Designing a nanobody against glyoxal reductase

The target is glyoxal reductase from Bacillota, and the sequence used may be a single domain of it: MPLLGLGLYKTTDAVEAEDAIAAAVQNGYRLLDTASAYKNEEFVGCGIAKCGVPRKDLFITTKIWNNAQRLGDVEGAFQRSLDRLGLDYIDLYLIHWPVPGCFLNTWKDMEKILESGRALSIGVSNFEIRHLEELRRVSGIVPAVNQIECHPLCYPKELIEYCQANDIQVQAYAPLARGAYLDNDVLCVLGTKYAHTPAQIGLRWAVQKGISVIPKSVHPERIASNARIFDFTIDQEDMDLLDTLNQNYHSSSIPEDLRDIVF

The site is a mostly helical patch where valines and leucines lie among charged and polar side chains. The binder is a 119-residue nanobody that starts as: QVKLQESGGGLVQPGESLTLSCAVSVRDFDIALMGWYRQAPGKQREMVASILVTGATYYLDSVKGRFTVSRDNTKNTVKLQMNSLKPEDTAIYYCNALILESGRINTYWGQGTQVTVSS

The predicted pose of the binder on its target:
Amino acid sequence: MPLLGLGLYKTTDAVEAEDAIAAAVQNGYRLLDTASAYKNEEFVGCGIAKCGVPRKDLFITTKIWNNAQRLGDVEGAFQRSLDRLGLDYIDLYLIHWPVPGCFLNTWKDMEKILESGRALSIGVSNFEIRHLEELRRVSGIVPAVNQIECHPLCYPKELIEYCQANDIQVQAYAPLARGAYLDNDVLCVLGTKYAHTPAQIGLRWAVQKGISVIPKSVHPERIASNARIFDFTIDQEDMDLLDTLNQNYHSSSIPEDLRDIVF
Amino acid sequence: QVKLQESGGGLVQPGESLTLSCAVSVRDFDIALMGWYRQAPGKQREMVASILVTGATYYLDSVKGRFTVSRDNTKNTVKLQMNSLKPEDTAIYYCNALILESGRINTYWGQGTQVTVSS
């Protein structure tokens, strides 16, 4: 799984999605992340078909939404995602949220999809340690990925260490915190030190910890800039300073249907 | 030439206090960030406390509430007040400074001062 991917959250215009994917692959991106909840899988599918990179060299992620989990219609939701994408397989299929009372049964159905070969790997998103431990008690299949919010202002260190110790790849969504740290004084000072932008410092910080990142942009210059994170290394002393910036700041909201439910 | 000179290290008992000081010999340059790092035997150097020119401070979690970093921008001096010292705080403490020189940031380190807290 690539360390850098393109996040396609809220990219709901067909031309915009196709152009963003084209710009991303031109800049070396090979991972594309979407979800059924983003309501753009058909546009992403068009972008994949037109981008000029063979399907076998792309890593495509999508996710099952909460409603399909509650209905127990995991197979149907998966097939509809394949159909919208115009694909005969997905590289990674994720449980988008750990819906209480549902996520263990959803995982069981995900295992059937994995066994069928139509998903090459299965994983989770927004799972905490307690959810991962519940999965381990009922399944011999470890999630390949846990996709969580992670950036310099939101660093869930204990969860990341748990995942890494159990061979679960951490993948950071909203790794730019929707711009919340671009004017942070420490990131700006380190940006000057390393001749990179604050955004590039934040992305490099995650990648240097072994965390995959999926920044969202539809602007070709930002897509290109977000890829220039493999040409430098942040000194450990500066990594330690960056770790102290954590504020448990969440730039993304818990879905409304889950806000009153204890996770 | 930029020189960093630490002072104030020594041997203390658990629960006691020390004040480390570091003077940075520089003129006509902005010191963007000053800080303290420590290295215990057999371990990697770790950040302890840092302070921006604006006065904003950052701390290692294990020293929050016990250690206080401060700087005097007119004297280019950074201090680390270390209270309630524990044996785990035993290390060589290094001063550093990130200095803006002609549009570039360069990092400078002191020679280190030993802090030993008896077990």

Residues are numbered sequentially along each chain, not by an antibody scheme. All structures and effects on binding are computed, reflecting a prediction model's judgment of the interface rather than any measurement. Each mutant is built from and compared with the parent, the best design so far.

What does A56I/R104K do, given that neither the binder's Ala56 in CDR2 nor its Arg104 in CDR3 steadily contacts the target? Predicted affinity rises, and this mutant becomes the parent. Ile56 grazes target Asp185, Lys104 makes no steady contact, and binder Leu52 gains contact with target Val186. The larger side chain at 56 may help settle CDR2, though the two mutations are not separated here.

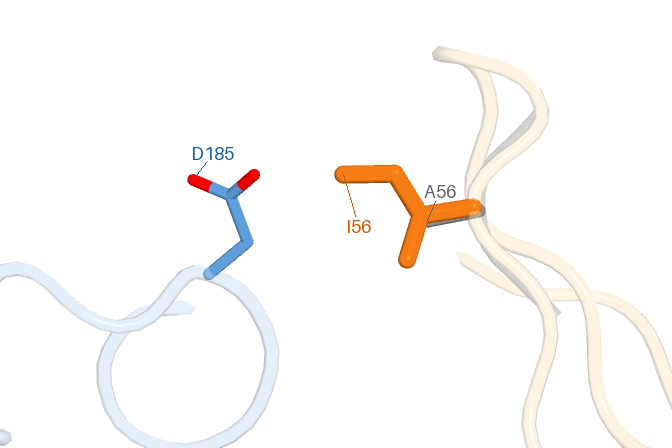
A56I beside target Asp185, with the old side chain gray, the new one orange and the target's residues blue. Only one of the repeated predictions is pictured each time, with dashes for its possible hydrogen bonds; the discussion ignores those that don't recur across predictions.

Thr107 in CDR3 hydrogen-bonds to target Lys193, so what follows from T107V? The mutant is far less likely to bind, by the model, which cannot place it with confidence. Valine is about threonine's size but has no hydroxyl, suggesting that the hydrogen bond matters.

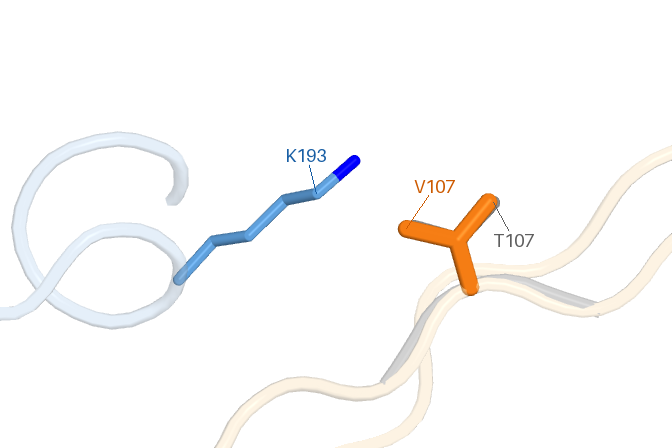
T107V overlaid on the parent's pose, with target Lys193.

How does I105W fare, where CDR3's Ile105 rests against target Val189, Thr192 and Lys193? Predicted affinity falls sharply, and no reliable pose emerges. The indole ring is probably too bulky for the space against this helix.

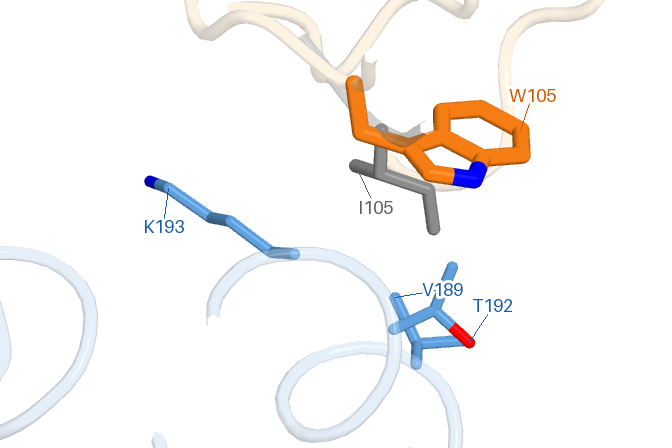
I105W with target Val189, Thr192 and Lys193.

Tyr58 in CDR2 lies on target Val186, Leu241 and Leu245; what is the effect of Y58W? It is predicted to diminish binding greatly, leaving the binder's placement uncertain. This hydrophobic patch may accommodate a single ring but not tryptophan's fused pair.

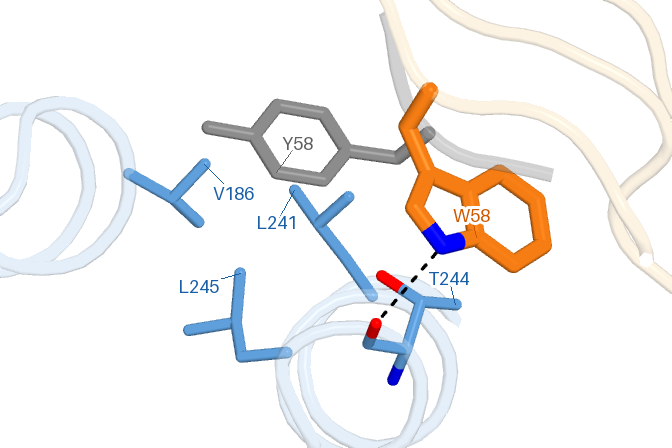
Y58W with target Val186, Leu241, Thr244 and Leu245.

What about I105V, at the binder isoleucine that meets target Val189, Thr192 and Lys193? The model finds this mutant more likely to bind, and it becomes the parent. Val105 keeps the contacts with Thr192 and Lys193. Taken with the tryptophan result, this suggests a close fit that suits a compact hydrophobic side chain.

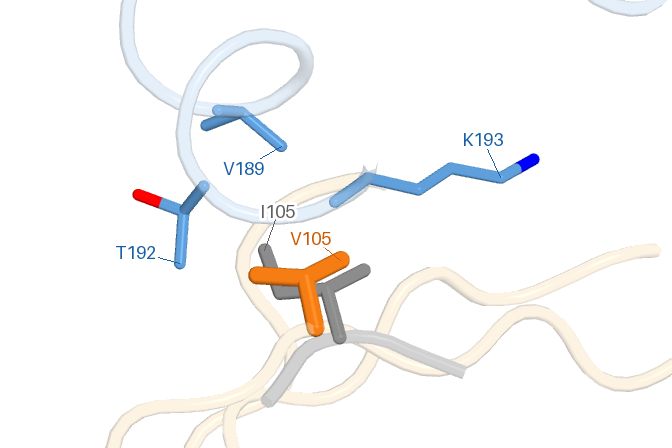
I105V with target Val189, Thr192 and Lys193.

Leu33 in CDR1 only brushes target Leu241, as binder Ile56 does target Asp185, so what comes of L33I/I56A? Predicted affinity drops steeply, with no dependable pose. Such faint contacts do not explain the loss, and this mutant alone cannot say which mutation is responsible.

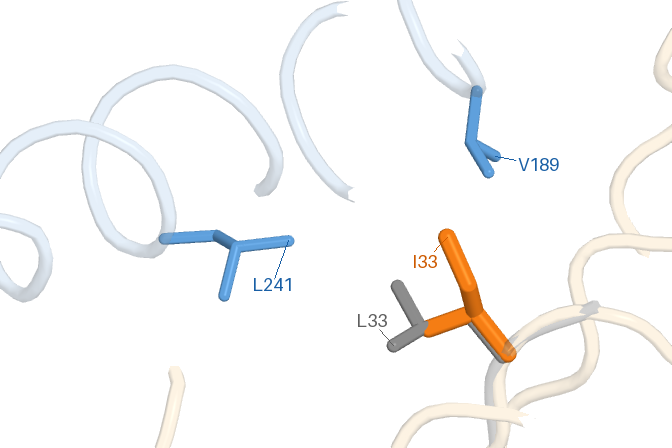
L33I overlaid on the parent's pose, with target Val189 and Leu241.

What happens with L52K/T54D in CDR2, where Leu52 sits against target Asp185 and Val186, and Thr54 just reaches Asp185? The pair is predicted to weaken binding severely, and the model settles on no clear complex. Lysine may forfeit leucine's nonpolar packing, while aspartate at 54 may repel Asp185.

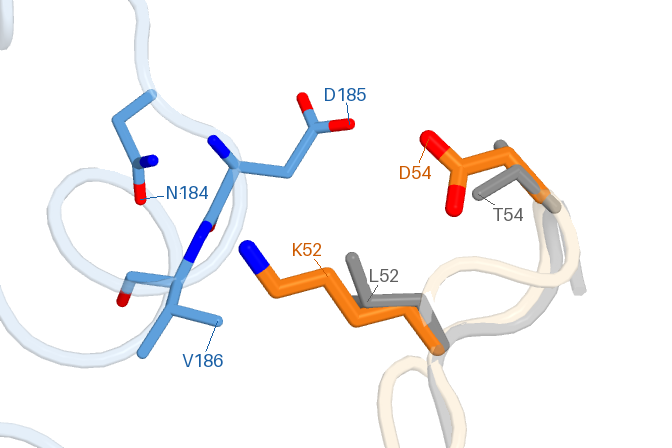
L52K/T54D overlaid on the parent's pose, with target Asn184, Asp185 and Val186.

Leu98 in CDR3 contacts target Val189; how does L98Y turn out? It is predicted to boost binding and is carried forward. Tyr98 lies against target Val189 and Leu190 and hydrogen-bonds to target Asp238. Elsewhere, binder Met47 loses its backbone hydrogen bond to target Asp240, and binder Tyr58 loses contact with target Leu241. A ring that covers more hydrophobic surface, tipped by a hydroxyl that reaches a carboxylate, apparently outweighs those losses.

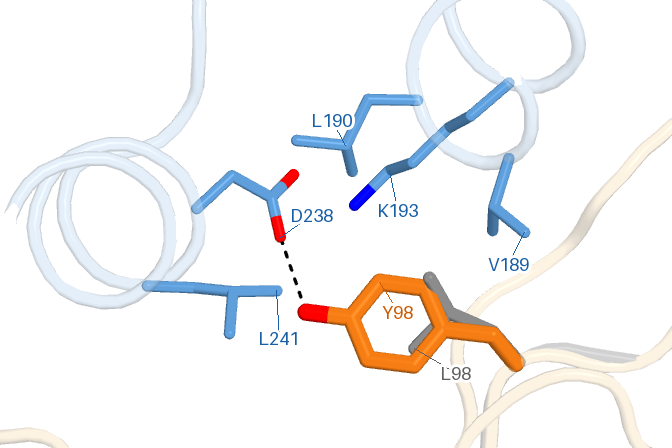
L98Y with target Val189, Leu190, Lys193, Asp238 and Leu241.

What does L52Q/T107E do, replacing the leucine on target Asp185 and Val186 and the threonine bonded to target Lys193? By the model, binding becomes much less likely, and no pose is trustworthy. Glutamate could in principle pair with lysine, but it may be too long here, or glutamine may be too polar for Val186.

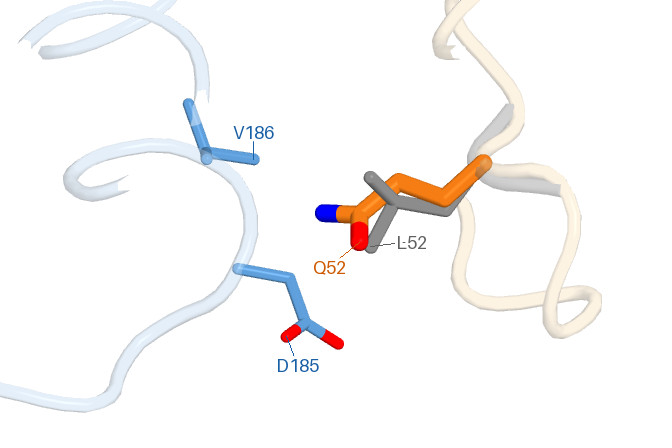
L52Q overlaid on the parent's pose, with target Asp185 and Val186.

How does L33I/T57A compare, when binder Leu33 grazes target Leu241 and CDR2's Thr57 has no steady contact? Predicted affinity is about unchanged, and the parent stays. Ile33 meets target Val189 and binder Tyr58 adds target Thr244, while binder Leu52 loses target Val186. Since Ile33 is tolerated here, the earlier L33I/I56A loss more plausibly involves removing Ile56, although the parent has changed in between.

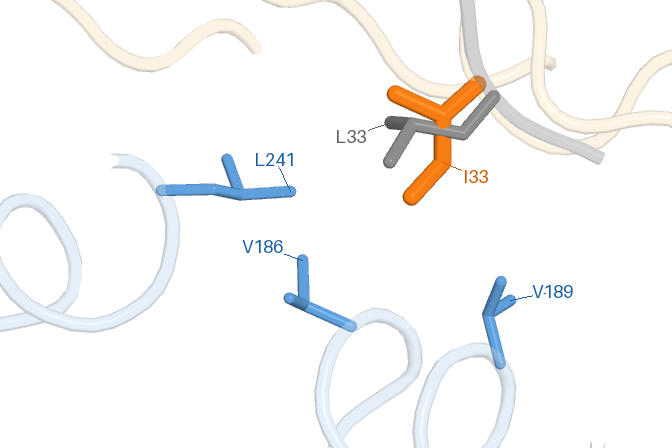
L33I with target Val186, Val189 and Leu241.

In CDR2, Ser50 lightly touches target Leu241 and Tyr58 covers target Val186 and Leu245; what results from S50L/Y58S? Predicted affinity falls a long way. Leu50 does press against Leu241, but Ser58 makes no steady contact. In the binder's framework, Tyr37 loses both its hydrogen bond and its packing with target Glu237, and Met47 leaves target Asp240. Losing the ring is a likely cause, though the larger Leu50 could also push the framework away.

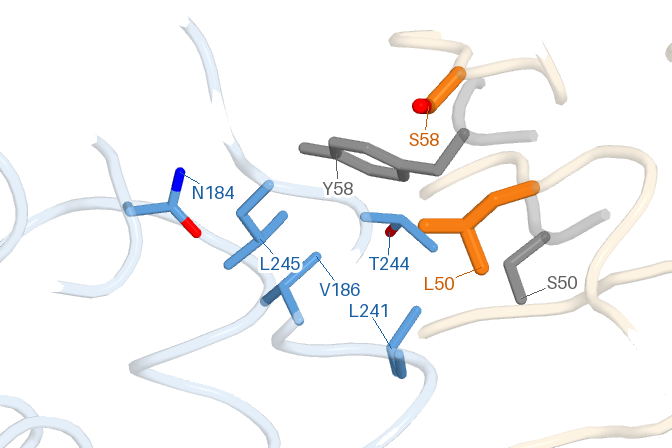
S50L/Y58S with target Asn184, Val186, Leu241, Thr244 and Leu245.

What about L52F/T107G, again changing the binder's contacts with target Asp185, Val186 and Lys193? This mutant is less likely to bind, by the model, and it docks differently. Phe52 now lies on target Cys102 and Asn105, outside the original site, and Gly107 has no steady partner. Crowding at 52, the missing hydroxyl at 107, or both may disfavor the original pose.

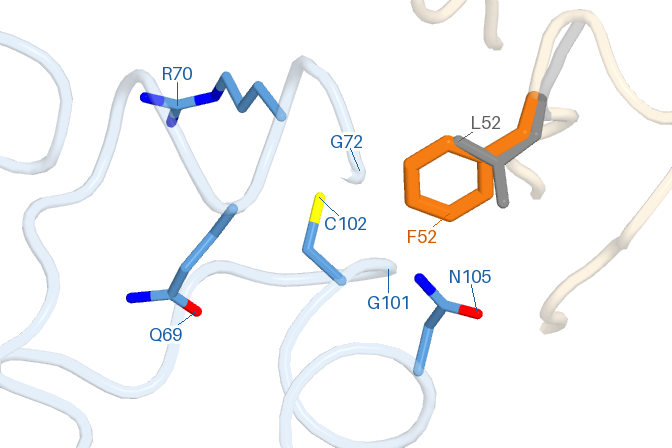
L52F with the parent overlaid on the mutant's pose, near target residues including Cys102 and Asn105.

Binder Tyr98 contacts target Val189 and Leu190 and hydrogen-bonds to Asp238, so what does Y98R bring? It is predicted to diminish binding heavily, with no convincing placement. Arginine might form a salt bridge with Asp238, but it probably cannot replace the ring's packing, and its charge would lie near target Lys193.

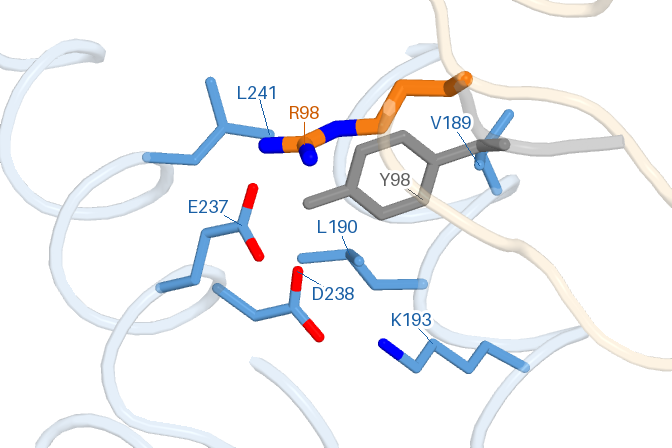
Y98R among target residues including Val189, Leu190, Lys193 and Asp238.

How does T54S/Y58F fare, with binder Thr54 skimming target Asp185 and binder Tyr58 lying on target Val186 and Leu245? The mutant is about as likely to bind as the parent, by the model, and is not kept. Ser54 still skims Asp185, and Phe58 covers target Val186, Leu241 and Leu245, while binder Met47 loses target Asp240. The ring at 58 thus seems to matter more than its hydroxyl.

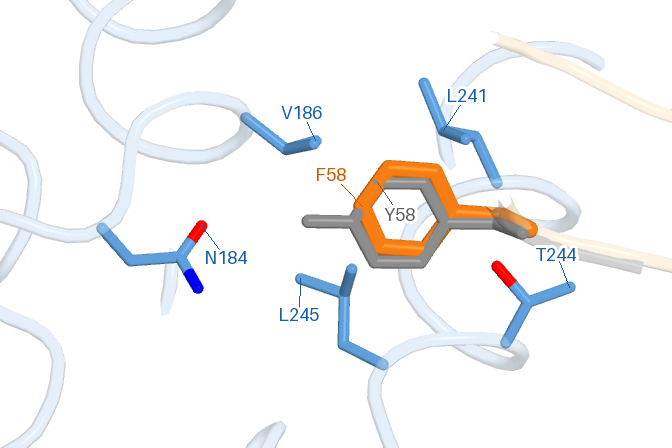
Y58F with target Asn184, Val186, Leu241, Thr244 and Leu245.

What follows from L52N/G103L, where binder Leu52 meets target Asp185 and Val186 and CDR3's Gly103 just reaches target Thr192? Predicted affinity plunges, and the pose is unresolved. Asparagine may be too short and polar to stand in for leucine, or a side chain at 103 may crowd the target or distort the loop.

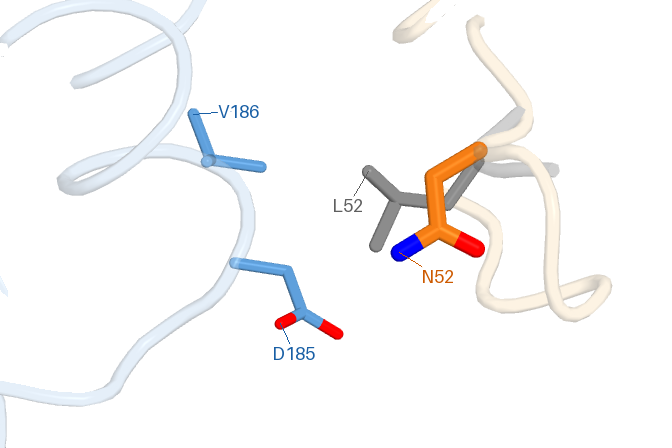
L52N overlaid on the parent's pose, with target Asp185 and Val186.

What does L33M do to the CDR1 leucine that brushes target Leu241? Predicted binding holds roughly level, so the parent is retained. Met33 contacts target Val189 and Leu241, and binder Tyr58 gains target Thr244. The position appears to accept several aliphatic side chains, and added contacts need not raise predicted affinity.

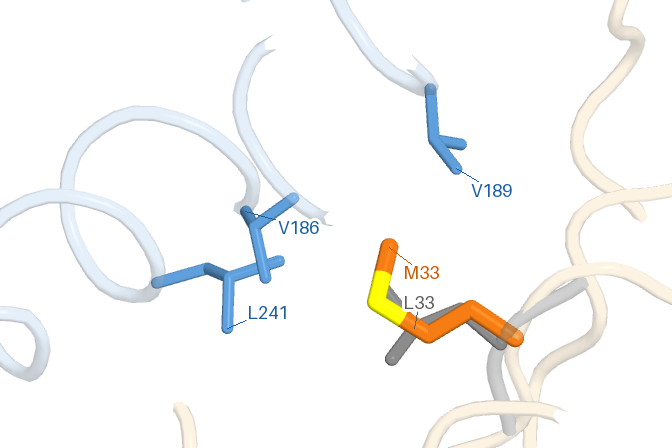
L33M with target Val186, Val189 and Leu241.

How does Y98K turn out, replacing the tyrosine that engages target Val189, Leu190 and Asp238? The model rates binding far less likely and offers no firm pose. As with arginine, a positive charge near Asp238 seems a poor substitute for an aromatic ring and its hydroxyl.

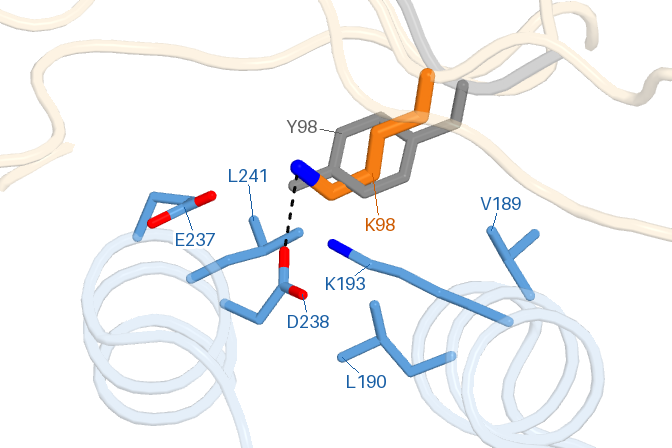
Y98K among target residues including Val189, Leu190, Lys193 and Asp238.

The best design overall carries A56I/L98Y/R104K/I105V. Its interface is confidently modelled, and its predicted affinity is far above that of the starting nanobody. Its sequence is: QVKLQESGGGLVQPGESLTLSCAVSVRDFDIALMGWYRQAPGKQREMVASILVTGITYYLDSVKGRFTVSRDNTKNTVKLQMNSLKPEDTAIYYCNAYILESGKVNTYWGQGTQVTVSS

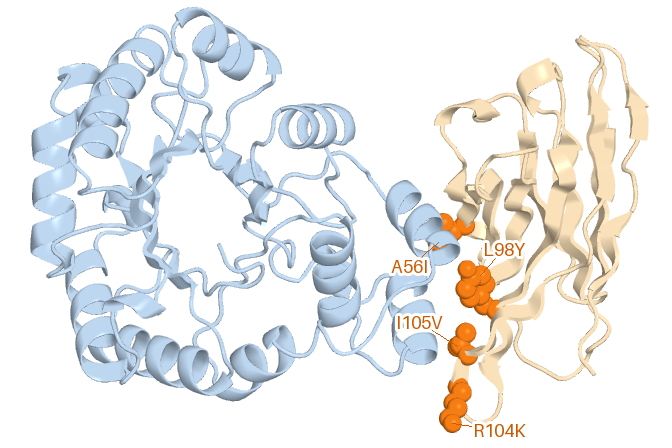
The final complex, with the target pale blue, the binder pale orange and the side chains that differ from the start as orange spheres.

The predictions favor a binder that covers the target's hydrophobic patch with well-fitted side chains and meets the nearby charges with neutral hydrogen-bonding groups. In CDR3, that means tyrosine at 98 for target Val189, Leu190 and Asp238, and threonine at 107 for target Lys193. At 105 it means a compact valine, which in the final complex contacts target Val189, Thr192 and Lys193.

In CDR2, they favor tyrosine or phenylalanine at 58 over target Val186 and Leu245. Leucine at 52 and isoleucine at 56 also appear preferred, although neither position is ever changed alone. Binder Ala32 on target Val189, binder Tyr37 and Trp109 on target Glu237, and binder Met47 on target Asp240, Leu241 and Thr244 complete the interface, with alternatives untested. Binder position 33 can take leucine, isoleucine or methionine.

The predictions argue against tryptophan at binder positions 58 and 105, a positive charge at 98, and loss of the hydroxyl at 107. Less certainly, because the evidence comes from paired mutations, they also disfavor serine at 58 and polar, charged or aromatic replacements at 52.